A minibinder against an integrating conjugative element protein

We start with a 64-residue minibinder that lays two helices and a short strand against its target, an integrating conjugative element protein from Halomonadaceae. Nothing here comes from experiment: the structures and the effects on binding are all computed.

Target sequence: MERHHPRRWLAAFGLCACLVGPALAEPAIEVFTTAGEPAVNVPSGVAVIELDAPGRLDAELSQDLPADPDVAAALMRERMSTPEWQETADRYADSYLGLARAWQLGLEKVPAVVIDGRYVIYGQPDVAEALREAERLMGQEGRR

Starting binder: MTTLEILKKIFEKSTFLYENYGEDEPEEEDEDGDRRYISLKYIVGKYLPKLKAYIEYLEEKEKQ

Folding the sequences together gives this model.
Amino acid sequence: MERHHPRRWLAAFGLCACLVGPALAEPAIEVFTTAGEPAVNVPSGVAVIELDAPGRLDAELSQDLPADPDVAAALMRERMSTPEWQETADRYADSYLGLARAWQLGLEKVPAVVIDGRYVIYGQPDVAEALREAERLMGQEGRR
Amino acid sequence: MTTLEILKKIFEKSTFLYENYGEDEPEEEDEDGDRRYISLKYIVGKYLPKLKAYIEYLEEKEKQ
């Protein structure tokens, strides 16, 4: 019931080290990928961060602009000055927060499955398989 | 924090890391060719100029 799922925005705030809420001891799993090589077999509750999202949002915003660059720029400035732009601005900012998180974690490449901000499995877009690989490796360390 | 402040922090951090760390190769394979990777530095490098332009737009807008 309380699994209404928005661990993505929780990760986006990161700062919820201020959490006063319930003590949830479950691992935090974050998947970093691109839409061109999407993650598969992603368990529920796992945050998926697509690092090419800024480019896709740029393309979405540009698809109906005129070819004349001066007219296109004027139209975009007009759109950006409206109150309705705030939702798009938030999407734009969110699209870059994933890049910042990947850099904070020290990631070098994608796809990457990150557990507890600490363990990283690279190159396995099948997330369920990456998690099994991680559990095996952590089990070798943690059971001793 | 405002959207502009967040984006400026992201830009500053991303620029520092891009200039000082990572490989510039776009794609990699492991030794056996079983896994393929895309370099984070390559991805970030594609978006930094666009992020800078958007930040400059937001700064100009605040003057109005």

The binder's first helix follows the target helix carrying A93, Y96, L97 and W103. Its second helix runs from target W103 past L51 and P54 toward M80. Between the helices, binder I38 pairs its backbone with target V110, while binder R35 and Y37 lie near target Y122 and G123. Each variant is made from the best design so far, the parent, and compared with it. Mutations always refer to the binder.

1. Y54F is predicted to improve binding. The tyrosine, on the second helix, touches target M80 and Y92 and hydrogen-bonds to W85. Phenylalanine keeps Y92 and settles among target A89, A93 and Y96. Losing the hydroxyl probably frees the ring to take a more hydrophobic seat, which seems worth more than the hydrogen bond. We carry Y54F forward.

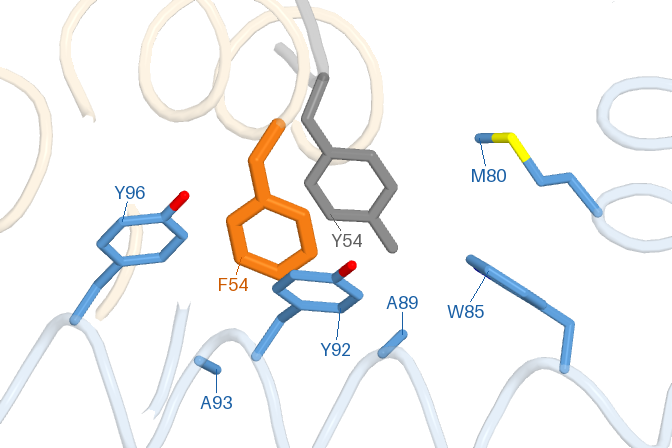
Y54F, with the old side chain in gray, the new one in orange, and target M80, W85, A89, Y92, A93 and Y96 in blue. Each close-up shows one of several predicted models, with close polar atoms joined by dashes; a bond that most other predictions lack is treated as absent in the text.

2. L51P ranks lower. In the parent, binder L51 leans on target Y96 from within the second helix; with proline, the model cannot place the binder reliably. Proline lacks the amide hydrogen that a helix needs, so a disrupted helix is the likely cause. We keep leucine.

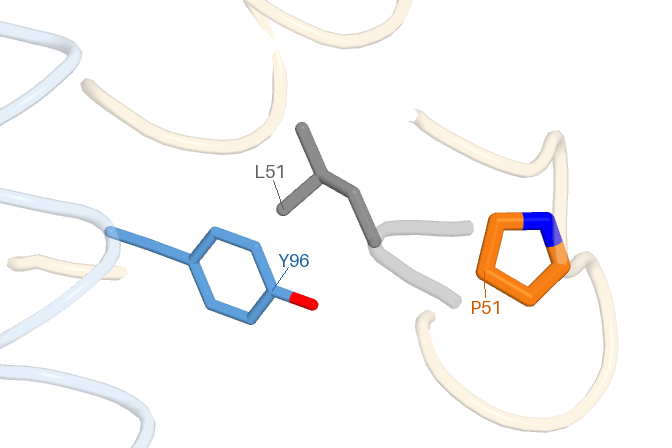
L51P laid onto the parent's pose, beside target Y96.

3. With I10L+S14A, predicted affinity increases greatly. Both sites are on the first helix. Isoleucine touches target A100, whereas leucine also reaches L99 and W103. Serine only grazes W103, and alanine sits against it. Better coverage of this hydrophobic patch may combine with the preference of both new residues for helices, though we cannot divide the credit. Both join the parent.

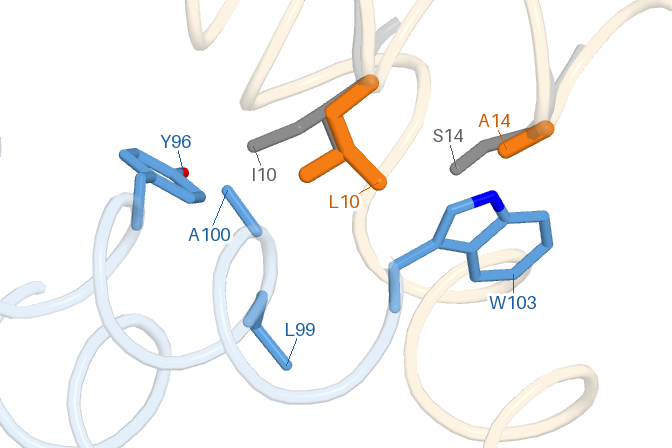
I10L+S14A with target Y96, L99, A100 and W103.

4. K13E+Y47H makes the modelled interaction stronger. On the first helix, lysine hardly meets target W103, while glutamate lies against it and forms a hydrogen bond, presumably with the indole NH. On the second helix, histidine keeps target P54 and L99, gives up Y96, and trades tyrosine's hydrogen bonds to the D52 and G55 backbone for one to the backbone of target L51. Either mutation could be responsible, and we keep both.

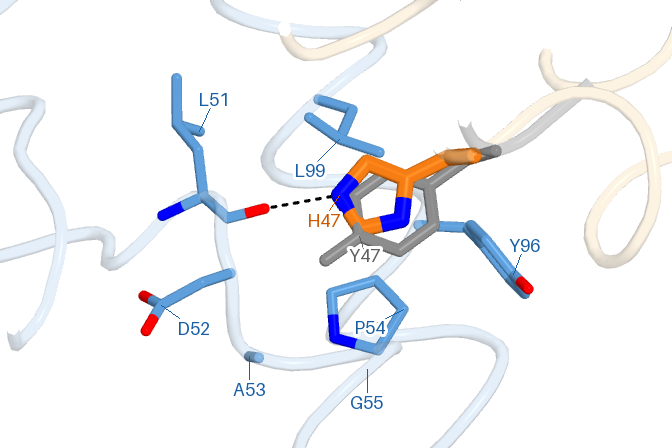
Y47H among target L51, D52, P54, G55, Y96 and L99.

5. I38L+H47R leaves the ranking about the same. Position 38 bonds to target V110 through its backbone, which leucine does too. Arginine at 47 loses histidine's contacts with target L51 and L99, but meets Y96 and forms a salt bridge with D58. This may be an even trade, and the parent stays.

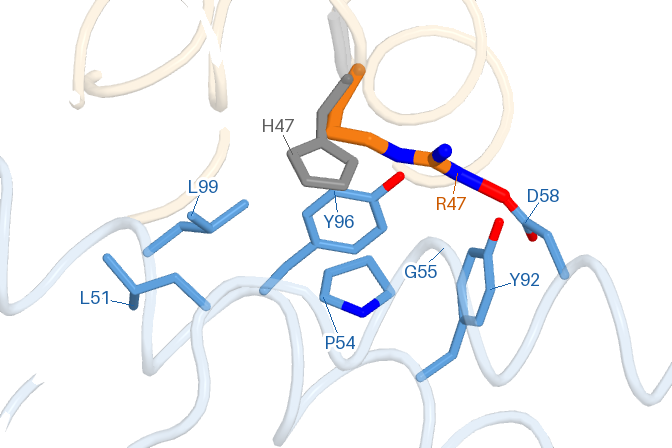
H47R with target L51, P54, D58, Y96 and L99.

6. For E28P, predicted affinity is essentially unchanged. Glutamate, in the first strand, forms a salt bridge with target K109, while proline makes no lasting contact. Elsewhere, binder K50 meets target D58. The bridge is probably worth little, as is common where water competes for the charges. We do not adopt the mutation.

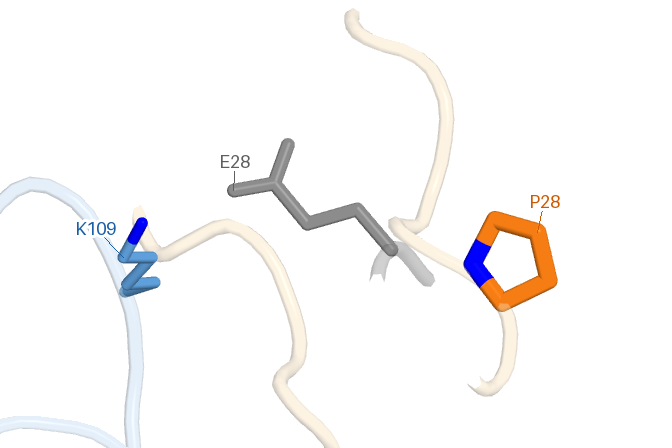
E28P beside target K109.

7. A14N+Y57F is much less likely to bind, by the model. Asparagine only brushes target W103, where alanine fits closely. Near the end of the second helix, phenylalanine keeps target M80 but loses tyrosine's contacts with W85 and A89, and binder K61 loses its hydrogen bond to target Q86. Both helices seem to sit less well, so either mutation could be costly. Neither is kept.

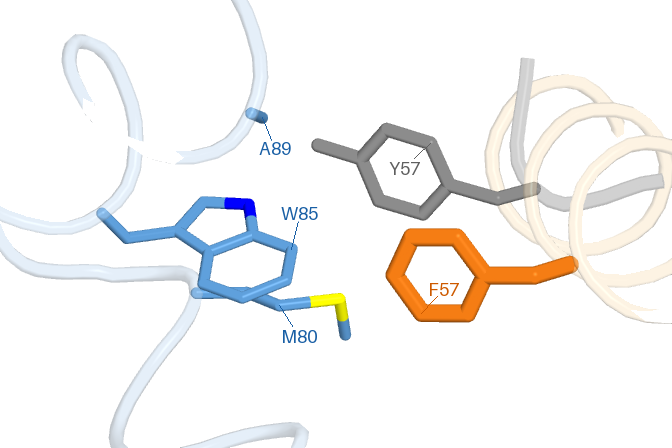
Y57F with target M80, W85 and A89.

8. L7K+Y37R ranks far lower. In the parent, binder L7 rests on target Y96 and L97, and binder Y37 lies against target K109, Y122 and G123. The variant has no dependable placement, so we can reason only from those old contacts. Lysine would bring charge to a hydrophobic patch, and arginine would sit beside the like charge of K109. The parent stands.

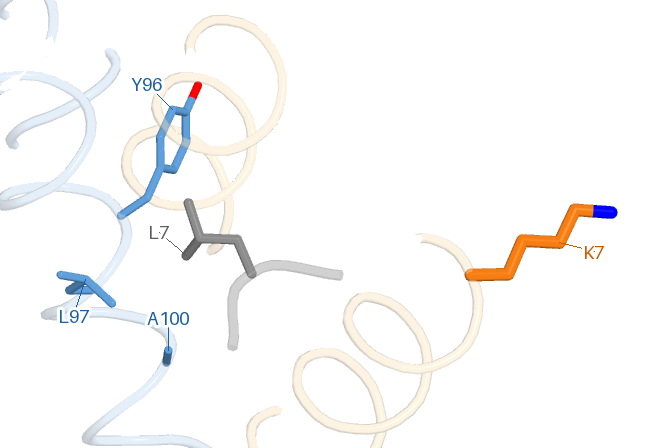
L7K laid onto the parent's pose, near target Y96, L97 and A100.

9. With A14L+K61Y, the modelled interaction gets much weaker. The binder shifts: position 14 leaves target W103 for Y96 and L99, and position 61 exchanges its hydrogen bond to target Q86 for contact with R77 and M80. Binder T3 and I6 also come off target L97. Leucine may be too bulky for alanine's space, although the tyrosine could contribute. We drop both.

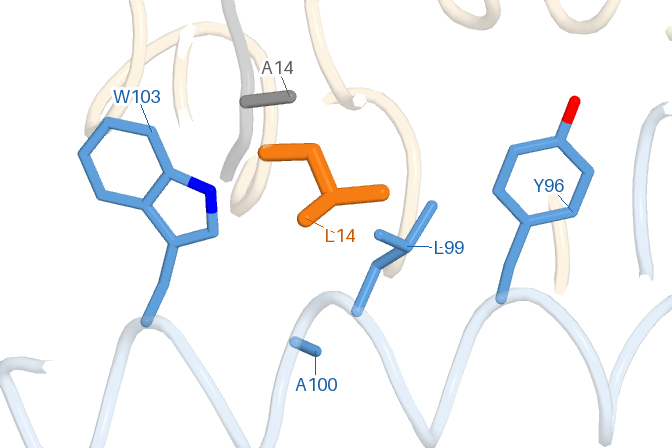
A14L with the parent laid onto the new pose, showing target Y96, L99, A100 and W103.

10. L10W+Y37W is predicted to impair binding. Tryptophan at 10 keeps leucine's partners and adds target Y96, while tryptophan at 37 touches the same residues as tyrosine. Binder L40, however, loses target W103. Crowding around W103 is possible, but the contacts offer no clear explanation. Neither ring is carried forward.

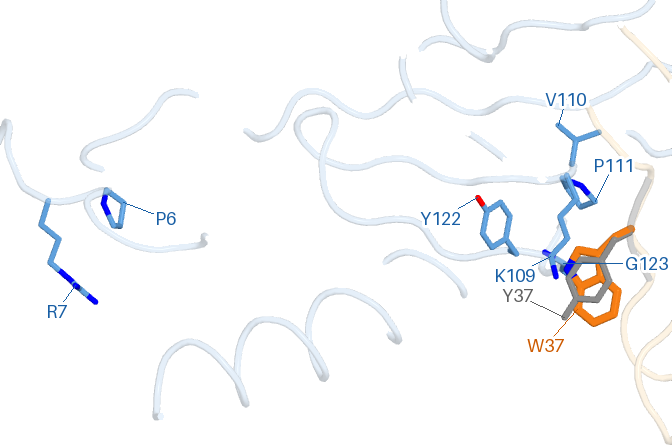
Y37W near target K109, P111, Y122 and G123.

11. Predicted affinity decreases with D30E+L40R. Loop position 30 has no stable target contact in either form. At the start of the second helix, arginine preserves the backbone bond to target E108 and still touches W103, but loses leucine's contacts with A102 and L107. The likelier cause is therefore position 40, where a charged group enters a hydrophobic niche. The parent is retained.

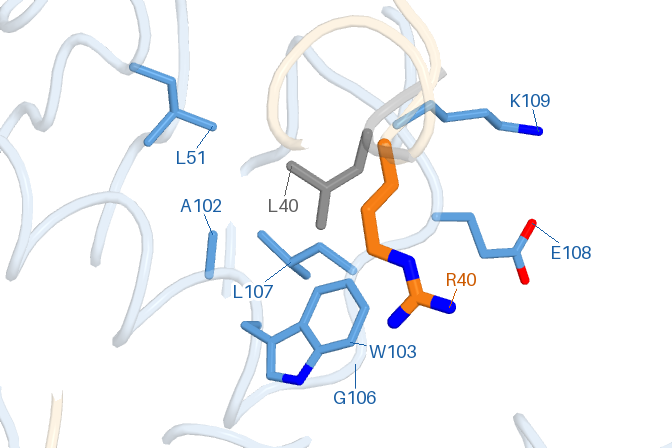
L40R among target A102, W103, L107 and E108.

12. F11Y+I38P ranks lower than the parent. Neither residue at 11 engages the target consistently. Proline at 38 retains a backbone bond to target V110, but binder R35 loses its hold on target Y122 and G123, and binder E28 loses its salt bridge. Proline can accept a backbone hydrogen bond but cannot donate one, so it may distort this strand. We keep neither mutation.

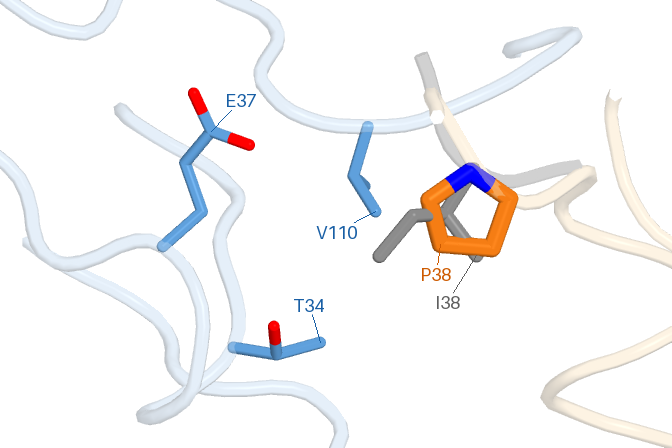
I38P with target T34, E37 and V110.

13. I6E makes little difference to the modelled interaction. Early in the first helix, both isoleucine and glutamate touch target L97. The site is plausibly at the rim of the interface, where glutamate's methylene groups can supply the contact while its charge faces water. Isoleucine stays.

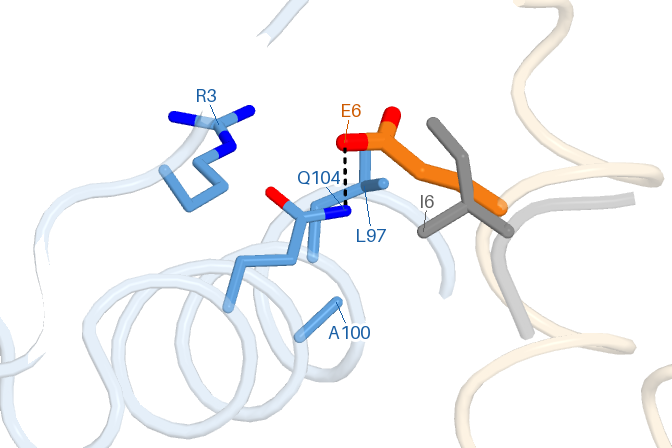
I6E near target R3, L97, A100 and Q104.

14. E13V+H47L is predicted to impair binding severely. Valine still touches target W103 but cannot hydrogen-bond to it. Leucine at 47 meets target P54 and Y96, losing L99 and the bond to the backbone of target L51. Variant 5 gives up those same contacts at no net cost, which casts suspicion on position 13, though arginine there has a salt bridge to compensate. Both mutations are set aside.

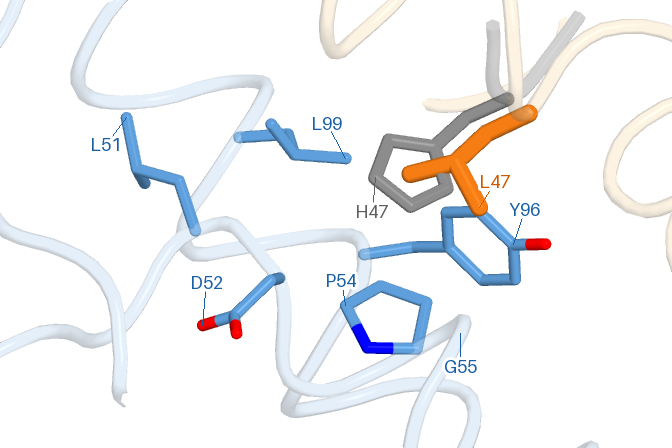
H47L with target L51, P54, Y96 and L99.

15. By the model, L10Q+I38L is less likely to bind. Glutamine keeps leucine's contacts with target L99, A100 and W103, even adding a hydrogen bond to the L99 backbone. I38L preserves the pairing with target V110 and appears tolerated in variant 5. The likely cost is burying a polar amide in a hydrophobic patch. The parent is unchanged.

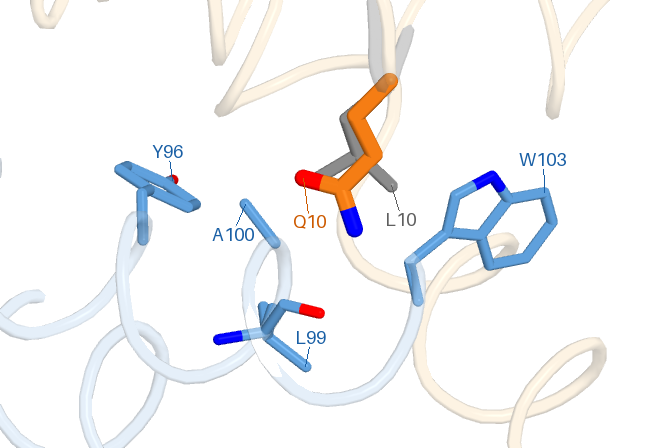
L10Q among target Y96, L99, A100 and W103.

16. E13Q ranks about level with the parent. Glutamine, like glutamate, lies against target W103 and hydrogen-bonds to it. This single mutation suggests that the negative charge is dispensable as long as the side chain can still accept that bond. We stay with glutamate.

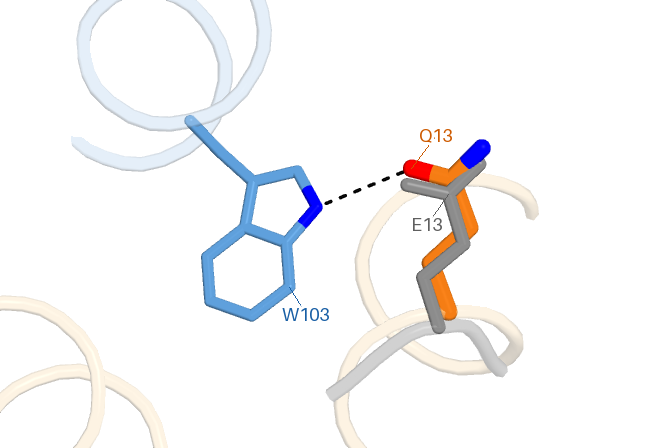
E13Q beside target W103.

17. With E28W+R35S, predicted affinity holds roughly steady. Tryptophan replaces the salt bridge to target K109 by lying against that lysine. In the loop, serine gives up arginine's salt bridge to target E133 and bonds to the backbone of G123 instead of Y122. These charge pairs seem replaceable, though opposing effects could cancel. Neither mutation is taken up.

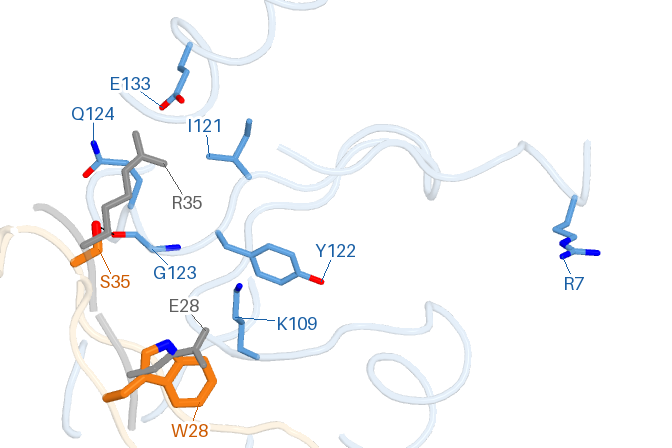
E28W+R35S with target K109, Y122, G123 and E133.

18. L7Y+R36V weakens the modelled interaction. Tyrosine keeps leucine's contacts with target Y96 and L97 and adds a hydrogen bond to the A93 backbone. Strand position 36 only skims the target before and after. Binder H47 loses its bond to target L51, but that also happens in variant 17, so the contacts do not explain this result. We keep the parent.

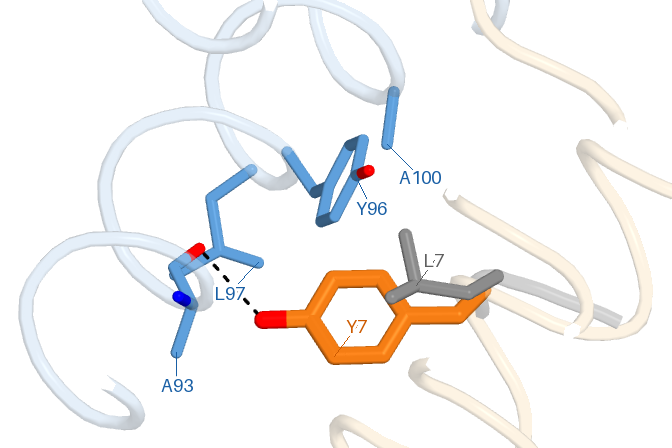
L7Y with target A93, Y96, L97 and A100.

19. Predicted affinity decreases sharply with R35N+F54M. Asparagine still touches target G123 but loses arginine's bonds to Y122 and E133. Methionine keeps target Y92 and Y96 and loses A89 and A93. Since variant 17 manages without the arginine, the missing aromatic ring is the stronger suspect, although serine there makes a backbone bond that asparagine lacks. Neither mutation is kept.

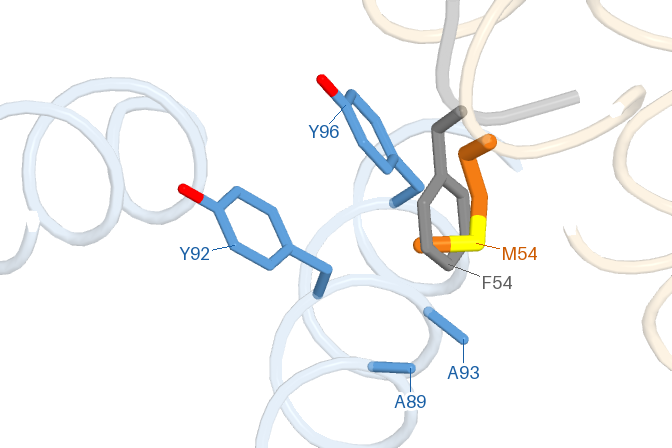
F54M among target A89, Y92, A93 and Y96.

The best design overall is variant 4, which carries I10L+K13E+S14A+Y47H+Y54F. It ranks far higher than the start, and its interface is predicted with confidence.

Final binder: MTTLEILKKLFEEATFLYENYGEDEPEEEDEDGDRRYISLKYIVGKHLPKLKAFIEYLEEKEKQ

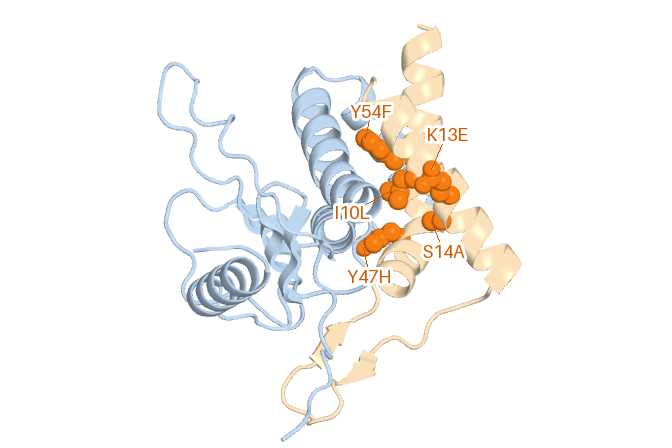
The final complex, with the target in pale blue, the binder in pale orange, and side chains that differ from the start as orange spheres.

So what does this target want from a binder? The predictions favor close hydrophobic coverage of the target helix from A89 to W103. On the binder's first helix, that means leucines at 7 and 10, a small alanine at 14, and a hydrogen-bond acceptor at 13, either glutamate or glutamine, facing target W103. On the second helix, they favor leucines at 40 and 51, phenylalanine at 54 and tyrosine at 57, with histidine or arginine at 47 to make a polar contact. Between the helices, they favor a regular strand pairing with target V110, with tyrosine at 37 and isoleucine or leucine at 38. Binder positions 6, 28 and 35 appear more forgiving.

The predictions argue against proline at binder positions 51 and 38, charged or polar side chains at 7, 10 and 40, extra bulk at 10 and 14, and purely hydrophobic residues at both 13 and 47. Many of these preferences rest on paired mutations, so they are inferences about which member of a pair matters. Throughout, a side chain that suits its patch in size and polarity is a better guide to predicted affinity than an added contact.